# Designing a minibinder against a DeoR/GlpR family regulator

How do you grip a surface that is both oily and charged? Our site has valines and a leucine laid out on beta strands, bordered by loops rich in aspartate. Covering the hydrocarbon releases water, which helps, but taking water away from a carboxylate or a backbone carbonyl has a price.

The target is a DeoR/GlpR family DNA-binding transcription regulator from Actinomycetes. Every structure and binding effect here is computed, with nothing measured.

Here is the target: MQLRERMAKAAADMVQDGSVVILDVAPEAALIARNLRGHKVTILTSNLAVLDQVRDDDAVDLVLIGGAVRHHHDSLVGPLAERMITDVAADLMFLCCTGVRGNAVVDDMAVEAPVRQGFIKASQQIVLLADESKFPGTGSFRLCSLTDLNALVTTSGSRKGIQDSFAKDGKKVVVV

And here is our starting minibinder, 69 residues long: MAGMDLEEFRALVREQFPEVAPEFEQLGEKKQRLALLLAQARAADRKTAEGQREAVAEILDKFLAPARQ

In silico complex, binder last:
């Protein structure tokens, strides 16, 4: 099982029935959605790959945040999507990134950033999925601060200092 | 249920689901609006008043499941 799939399974295992969960516009989100099939959850997303995983599943309620489609990114973006997000609240968001640099979670997808920042604002708990390559990784657009995060799902190759820093702050760390 | 606003939905929950209405009212407005949205979506496929009530019950059971565990 690939590391990405293991992280997605660990993320899905954190979701309780009855939860409202936001899934990010990253590849891991579709894998998380696949693991949530049959669960009594509500998924909010702007990721068309998530739709593909659950559109036929009667147990999962899906709210697709509408907008302009970016075909090569399977994302829905723009001011309509951004406005819709201001009216929702989620228990949990699974966030991905291209890097963690200093105190910042960063990414390269500038067009999706306003939607993703809206999702972060709408969520009570934020779980970062980041393998070892993301410390420090790359990226030029700040999505949020590390202090905004409540949990980390990572791989055994991530430096222990990073894992310990999250744990010392009382944040959950799951290593796959 | 088409066109129902949140206050009308709150009243429906108090009238038809009094045993869970306090828990529903504690969810916060945005979650209540999401529950209404999903209840309207499910109810749209139902042809009877009984079926529409069942759609609402299904959504309330889902949203209040963590509180009832």
């Amino acid at each position: 099982m690939q590391l990405r799939e293991r992280m997605a399974k660990a993320a899905a295992d954190m979701v309780q029935d009855g939860s409202v969960v936001i899934l990010d516009v990253a590849p891991e989100a579709a894998l998380i959605a696949r693991n949530l099939r049959g669960h009594k959850v509500t998924i909010l997303t702007s990721n068309l790959a998530v739709l593909d995983q659950v559109r036929d599943d009667d147990a999962v309620d899906l709210v697709l945040i509408g907008g302009a489609v970016r075909h090569h990114h399977d994302s829905l973006v723009g001011p309509l999507a951004e406005r819709m997000i201001t009216d929702v609240a989620a228990d949990l968001m699974f966030l991905c990134c291209t890097g963690v640099r200093g105190n910042a979670v960063v990414d390269d997808m500038a067009v999706e950033a306003p939607v993703r920042q809206g999702f972060i604002k709408a969520s009570q708990q934020i779980v970062l999925l980041a393998d070892e390559s993301k410390f420090p990784g790359t990226g030029s657009f700040r999505l949020c601060s590390l202090t905004d995060l409540n949990a980390l799902v990572t791989t055994s190759g991530s430096r222990k200092g990073i894992q310990d820093s999250f744990a010392k702050d009382g944040k959950k760390v799951v290593v796959v | 249920m088409a066109g129902m606003d949140l206050e009308e939905f709150r009243a429906l929950v108090r009238e038809q689901f009094p045993e869970v209405a306090p828990e529903f009212e504690q969810l916060g407005e945005k979650k209540q609006r999401l529950a209404l949205l999903l209840a309207q979506a499910r109810a749209a496929d139902r042809k009877t008043a009984e079926g529409q009530r069942e759609a609402v019950a299904e959504i309330l059971d889902k949203f209040l499941a963590p509180a009832r565990q």

The binder presents its third and fourth helices. On helix 3, K30 lies along target T86 to A89, and K31 pairs with target D91. Binder L34 covers target V20 and L44, L37 meets target V63, and L38 and R42 reach target D61. On helix 4, K62 also engages target D61, while F63 rests on target V20.

We compare each variant with the parent sequence, meaning the best design so far.

## L37->N/L38->A

We begin with L37->N/L38->A, which the calculation strongly disfavors. In the parent sequence, these helix 3 leucines lie against target V63 and D61, respectively. With one made polar and the other shortened, the binder cannot be placed reliably. Lost hydrophobic cover is a likely cause, though we cannot divide the blame.

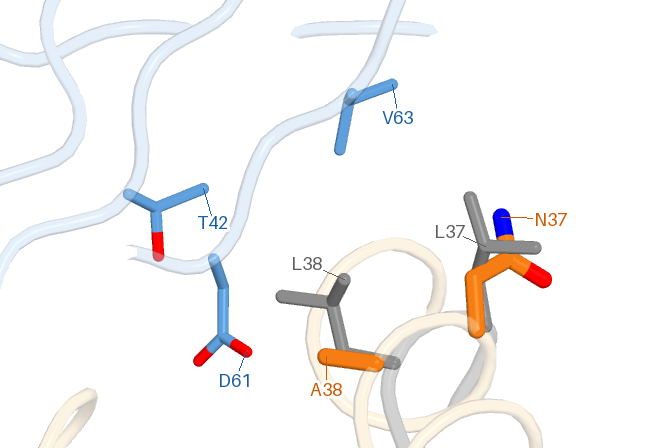
L37->N/L38->A near target T42, D61 and V63, with old side chains in gray, new ones in orange and target residues in blue. Throughout, dashed lines are the polar contacts of just the one model drawn; the text counts only contacts that most of the models share.

## P66->A/A67->R

With P66->A/A67->R, predicted binding is essentially unchanged. Near the end of helix 4, alanine touches target G18 as proline does, and position 67 has no lasting partner before or after. The binder's own D61 loses its salt bridge to target K40, apparently at little cost. We keep the starting sequence.

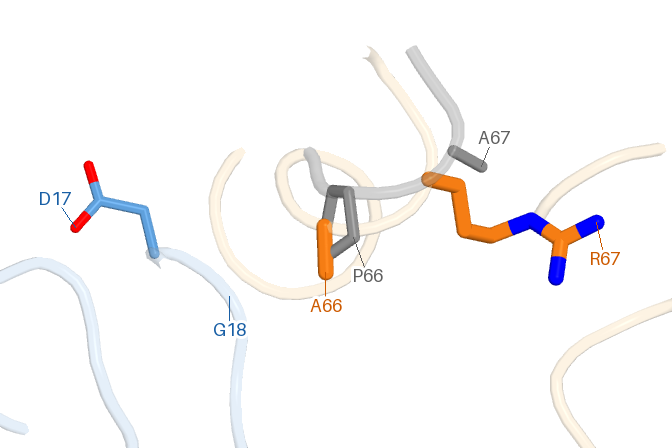
P66->A/A67->R beside target D17 and G18.

## K31->E/L37->I

K31->E/L37->I gives a poorer predicted binder. The original lysine forms a salt bridge with target D91, and the leucine contacts target V63. The variant's placement is too uncertain for us to read new contacts. Repulsion between glutamate and aspartate is a reasonable guess, but the differently branched isoleucine could contribute.

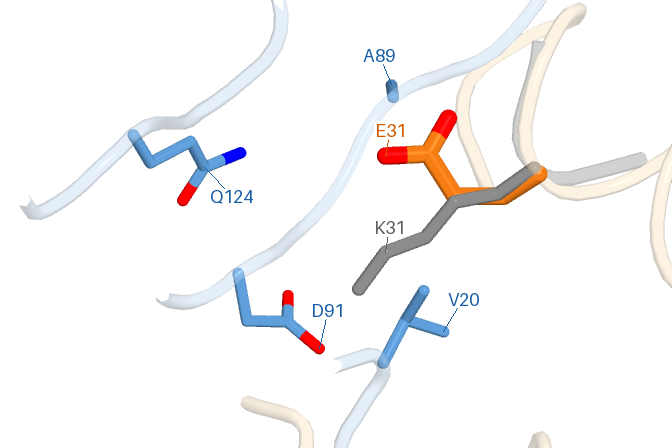
K31->E with target V20, A89, D91 and Q124.

## R42->T/I59->K

The calculation has no real preference about R42->T/I59->K, so the parent sequence stays. Threonine gives up the arginine's salt bridge to target D61. Meanwhile, on helix 4, lysine replaces an isoleucine that only grazes this aspartate, and forms a bridge of its own. One positive charge seems to stand in for another, even though binder D61 lets go of target K40 and binder K62 loses its hydrogen bond to target V41.

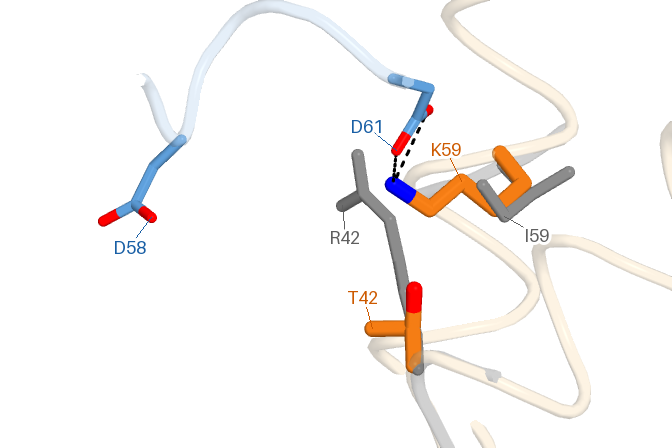
R42->T/I59->K facing target D58 and D61.

## L38->I/A65->L

L38->I/A65->L is favored by the calculation and becomes the parent sequence. Where binder L38 touches only target D61, isoleucine also reaches T42 and V63 on the target's strands. On helix 4, leucine replaces an unengaged alanine and settles against target D17 and G18. Both mutations extend the packing, so either may be responsible. The bridge from binder D61 to target K40 disappears again.

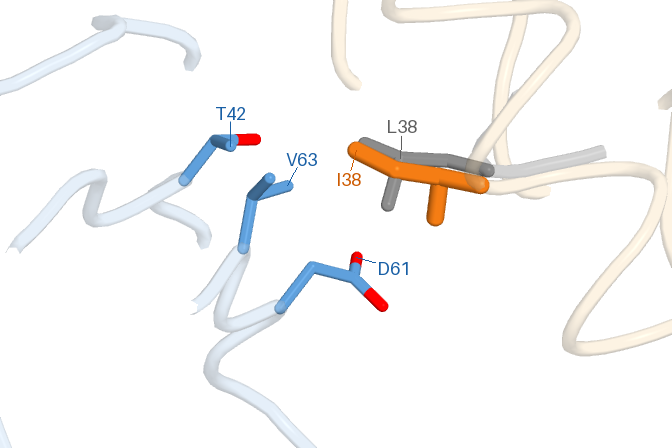
L38->I against target T42, D61 and V63.

## L60->V/P66->G

L60->V/P66->G is a better predicted binder, and we carry both mutations forward. Binder position 60 has no stable target contact with either residue. Proline 66 rests on target G18, whereas glycine merely brushes the D17 to S19 loop.

Now look at the rest of the binder. K31 gains contact with target V20, K62 hydrogen-bonds to target T42, and Q69 meets target Q16, although L65 leaves target G18. Perhaps the small, flexible glycine lets the end of the chain settle differently.

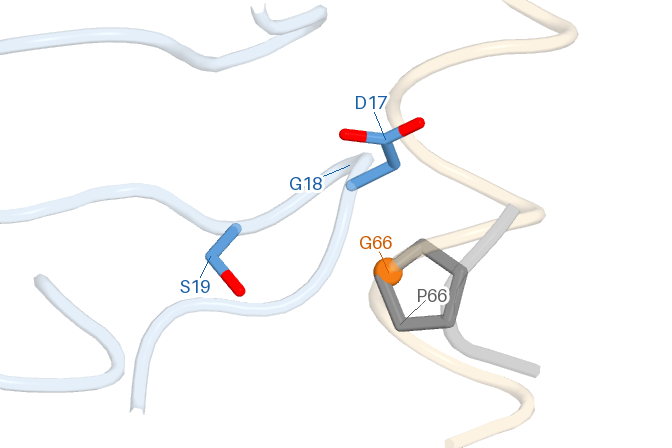
P66->G alongside target D17, G18 and S19.

## R42->P/L65->I

The calculation disfavors R42->P/L65->I. Isoleucine keeps the leucine's contact with target D17, but proline removes the salt bridge to target D61, this time without a replacement charge. Proline also lacks a backbone amide hydrogen and may disturb helix 3. Binder K62 trades its hydrogen bond to target T42 for one to the backbone of target A59.

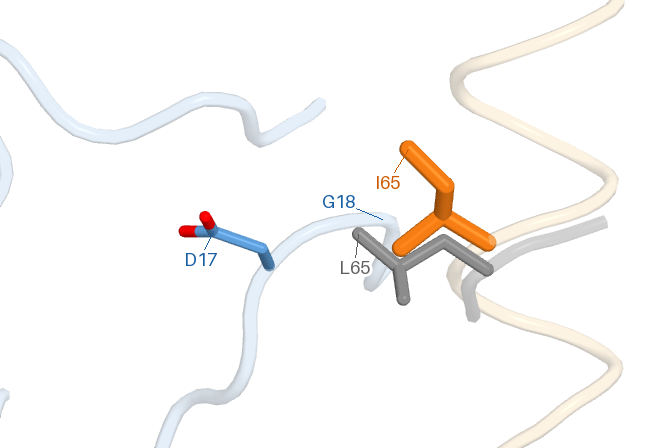
L65->I next to target D17 and G18.

## K31->I/G66->S

K31->I/G66->S makes a much poorer predicted binder. Isoleucine retains contact with target V20 and adds target A89, but it cannot pair with target D91. Serine presses more closely on target G18 than glycine does, and binder Q69 loses its hydrogen bond to the target's D17 backbone. The extra packing appears to be a poor exchange for those polar interactions.

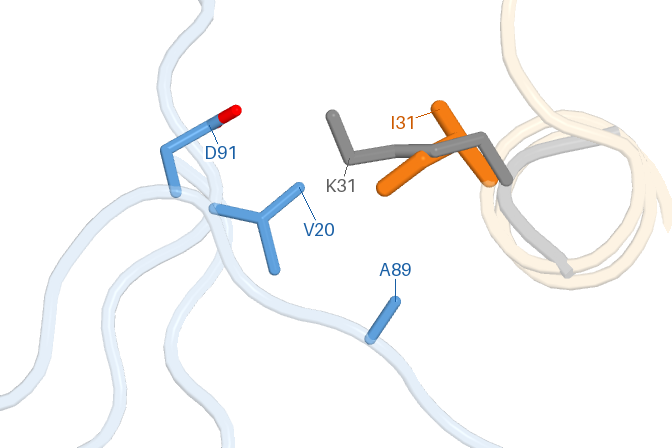
K31->I among target V20, A89 and D91.

## K31->V/Q69->S

Next comes K31->V/Q69->S, which is disfavored by the calculation. Valine loses the lysine's hold on target D91 and V20 and only skims target A89. At the binder's tail, serine stays against target Q16 and hydrogen-bonds to it, giving up the bond to the target's D17 backbone. The missing positive charge at binder position 31 is a recurring suspect, though always alongside another mutation.

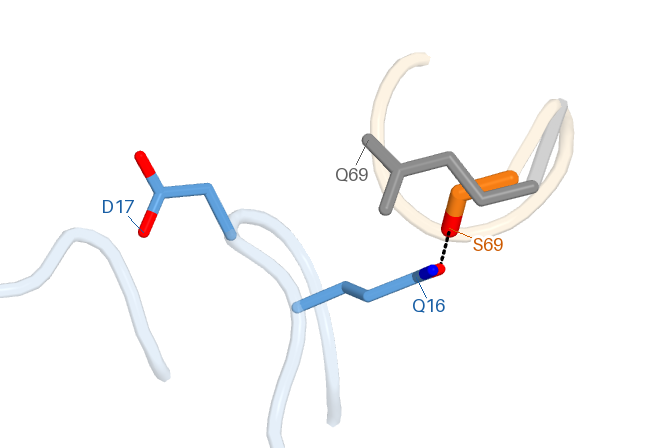
Q69->S by target Q16 and D17.

## R42->Q/K62->D

R42->Q/K62->D is heavily disfavored by the calculation. Both original residues form salt bridges with target D61. Glutamine still offers it a hydrogen bond, but the new aspartate puts a negative charge beside it and loses the lysine's hydrogen bonds to target T42 and the V41 backbone. That aspartate does pair with target K40, which seems too little compensation.

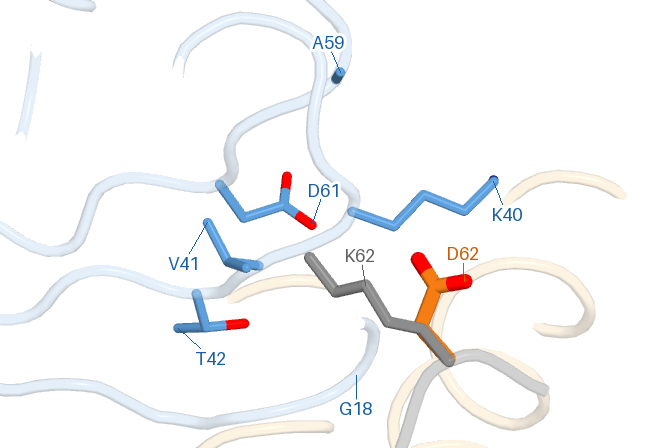
K62->D with target K40, V41, T42, A59 and D61.

## R42->E/Q69->P

In R42->E/Q69->P we have a poorer predicted binder. Glutamate turns an attraction to target D61 into a meeting of like charges. Proline releases the glutamine's contacts with target Q16 and D17, although the backbone of binder R68 picks up Q16. Binder I38 and K62 also lose target T42. Both repulsion and a looser tail plausibly matter.

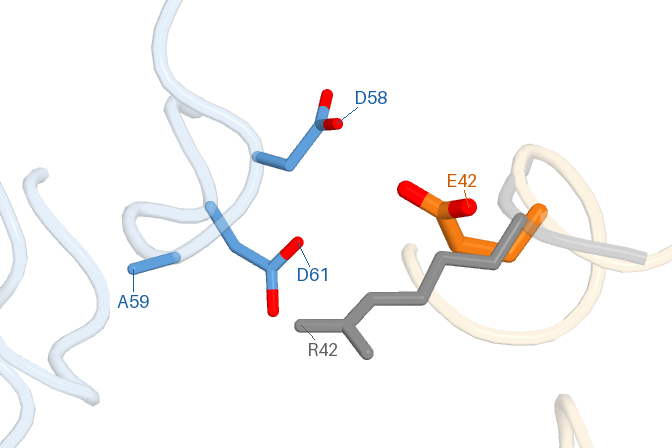
R42->E near target D58, A59 and D61.

## K30->F/L37->V

K30->F/L37->V yields a far poorer predicted binder. Phenylalanine keeps the lysine's packing along target D87 to A89 and even adds target L44, but its ring cannot donate the hydrogen bond to the target's T86 backbone. The shorter valine no longer reaches target V63. Binder K31, L34 and I38 all lose some packing too, suggesting that helix 3 sits less snugly.

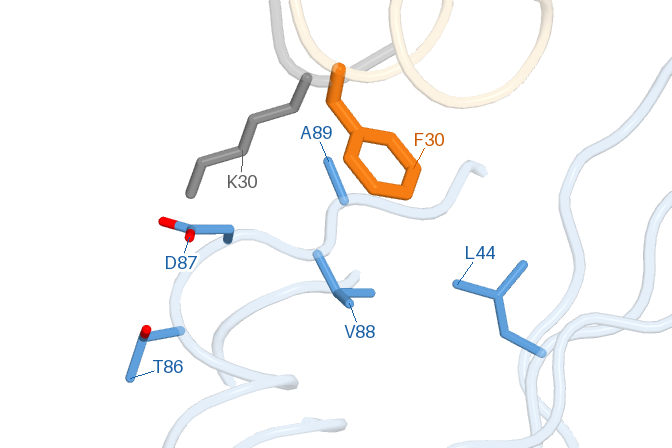
K30->F beside target L44 and T86 to A89.

## L34->A/K62->M

The calculation strongly disfavors L34->A/K62->M, and it finds no dependable bound arrangement. Alanine removes most of the side chain covering target V20 and L44. Methionine has roughly lysine's length but lacks the ammonium group that serves target D61, T42 and the V41 backbone. We have probably removed a hydrophobic anchor and a polar anchor together.

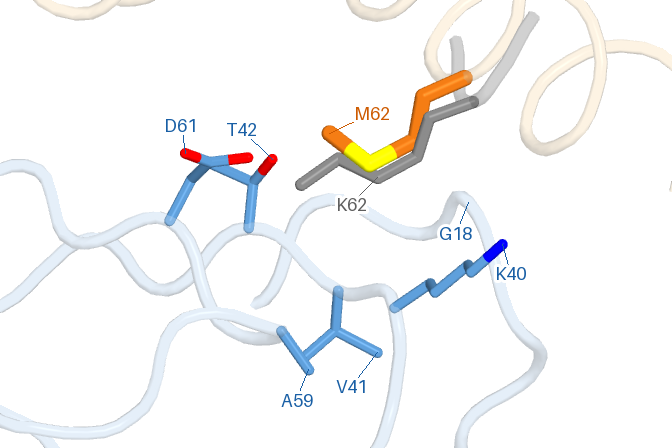
K62->M near target K40, V41, T42, A59 and D61.

## K30->Y/G66->N

K30->Y/G66->N comes out as a poorer predicted binder. Tyrosine lies along target D87 to A89 but, despite its hydroxyl, does not replace the lysine's hydrogen bond to target T86. Asparagine makes fuller contact than glycine with target G18 and S19, while binder K31 loses target V20 and binder K62 loses target T42. Added bulk at either position may shift the binder.

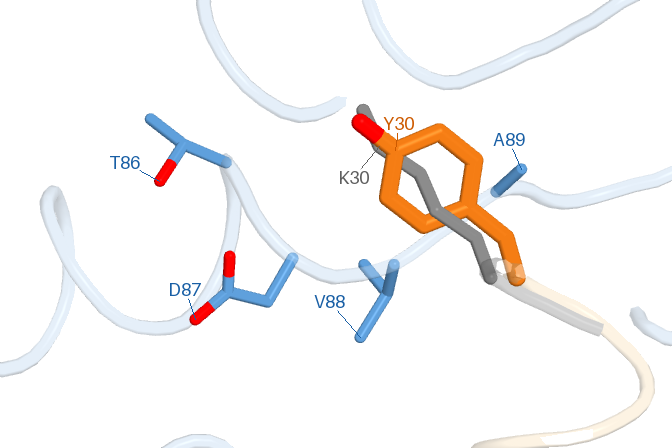
K30->Y along target T86, D87, V88 and A89.

## E58->R/Q69->N

The calculation favors E58->R/Q69->N, and we adopt it as the parent sequence. On helix 4, a glutamate with no steady partner becomes an arginine that bridges to target D58. Binder R42 now pairs with that aspartate as well, and hydrogen-bonds to the backbone of target D58 and V60, although binder I38 and K62 lose target T42.

Asparagine simply preserves the glutamine's contacts with target Q16 and D17. The charge reversal beside an acidic loop is therefore the likelier explanation, but we never see it alone.

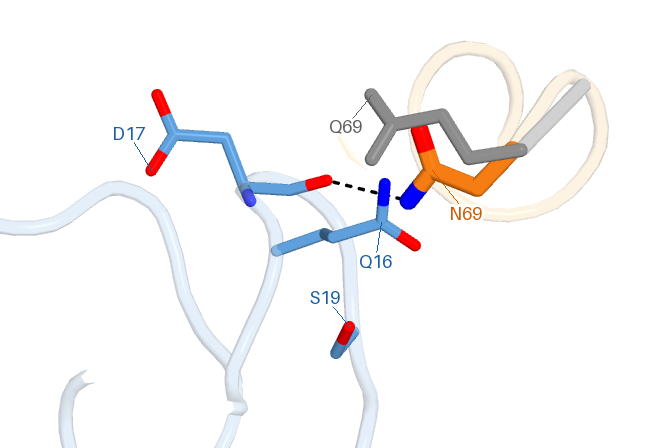
Q69->N with target Q16, D17 and S19.

## L34->M/R58->F

L34->M/R58->F is disfavored by the calculation. Methionine keeps target V20 but exchanges target L44 for V88 and A89. Phenylalanine gives up the salt bridge to target D58 and makes only glancing contact there, while binder R42 and K62 lose backbone hydrogen bonds to that loop. An aromatic ring presumably has little to offer such a polar patch.

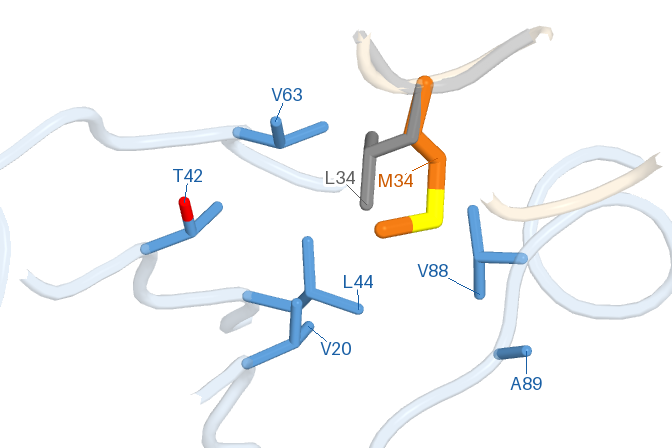
L34->M among target V20, L44, V88 and A89.

## L34->F/G66->K

L34->F/G66->K is a much poorer predicted binder. Phenylalanine keeps target V20 and L44 and adds V88. Lysine, replacing a lightly touching glycine, gains a salt bridge to target D91 and a backbone hydrogen bond with target D17. Those contacts do not explain the result. Crowding might, since binder K30, L65 and N69 lose their packing against target V88, G18 and Q16, respectively.

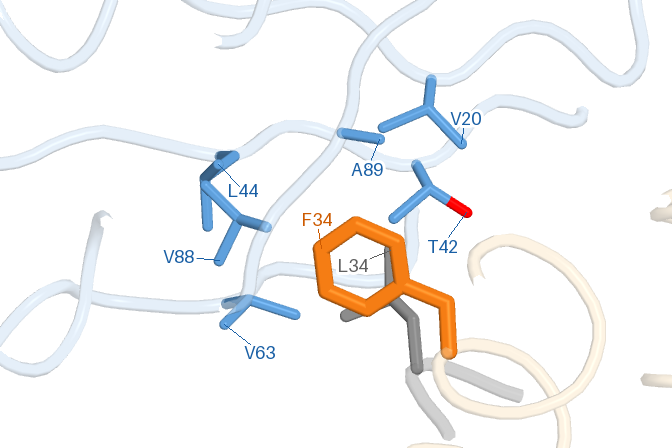
L34->F facing target V20, L44 and V88.

## What this target asks of a binder

Our best design carries L38->I/E58->R/L60->V/A65->L/P66->G/Q69->N. It is a far better predicted binder than the starting design, and its interface is modelled with confidence.

Here is its sequence: MAGMDLEEFRALVREQFPEVAPEFEQLGEKKQRLALLIAQARAADRKTAEGQREAVARIVDKFLLGARN

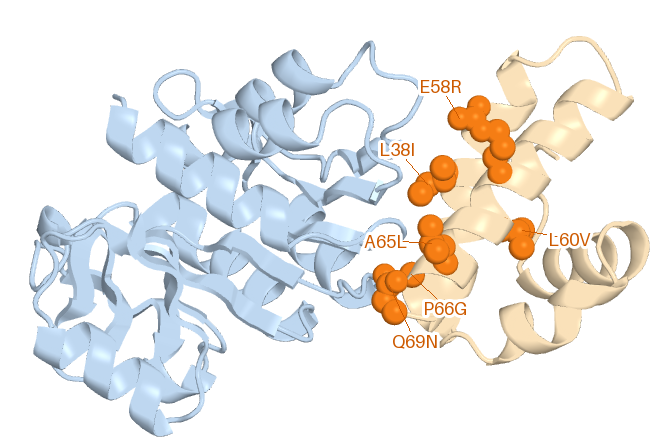
The whole complex, with the target in pale blue, the binder in pale orange and side chains that differ from the start as orange spheres.

So what do we take away? The mutations come in pairs, so lessons about single positions remain inferences.

Over the strands, the predictions favor medium-sized aliphatic side chains: binder L34 on target V20 and L44, and binder L37 and I38 on target V63. Binder F63 also covers target V20, but is never varied.

Around that center, they favor positive side chains that can also donate hydrogen bonds. Binder K30 reaches the target's T86 backbone, K31 pairs with target D91, and binder R42, R58 and K62 serve the patch around target D58 and D61. Along the target's Q16 to S19 loop, they favor leucine at binder position 65, glycine at 66 and an amide side chain at 69.

The predictions argue against acidic residues facing those aspartates, removing a positive charge without replacing it, shrinking the hydrophobic center, and placing aromatic rings at binder positions 30 or 34. When a larger side chain gains a contact, check what its neighbors give up.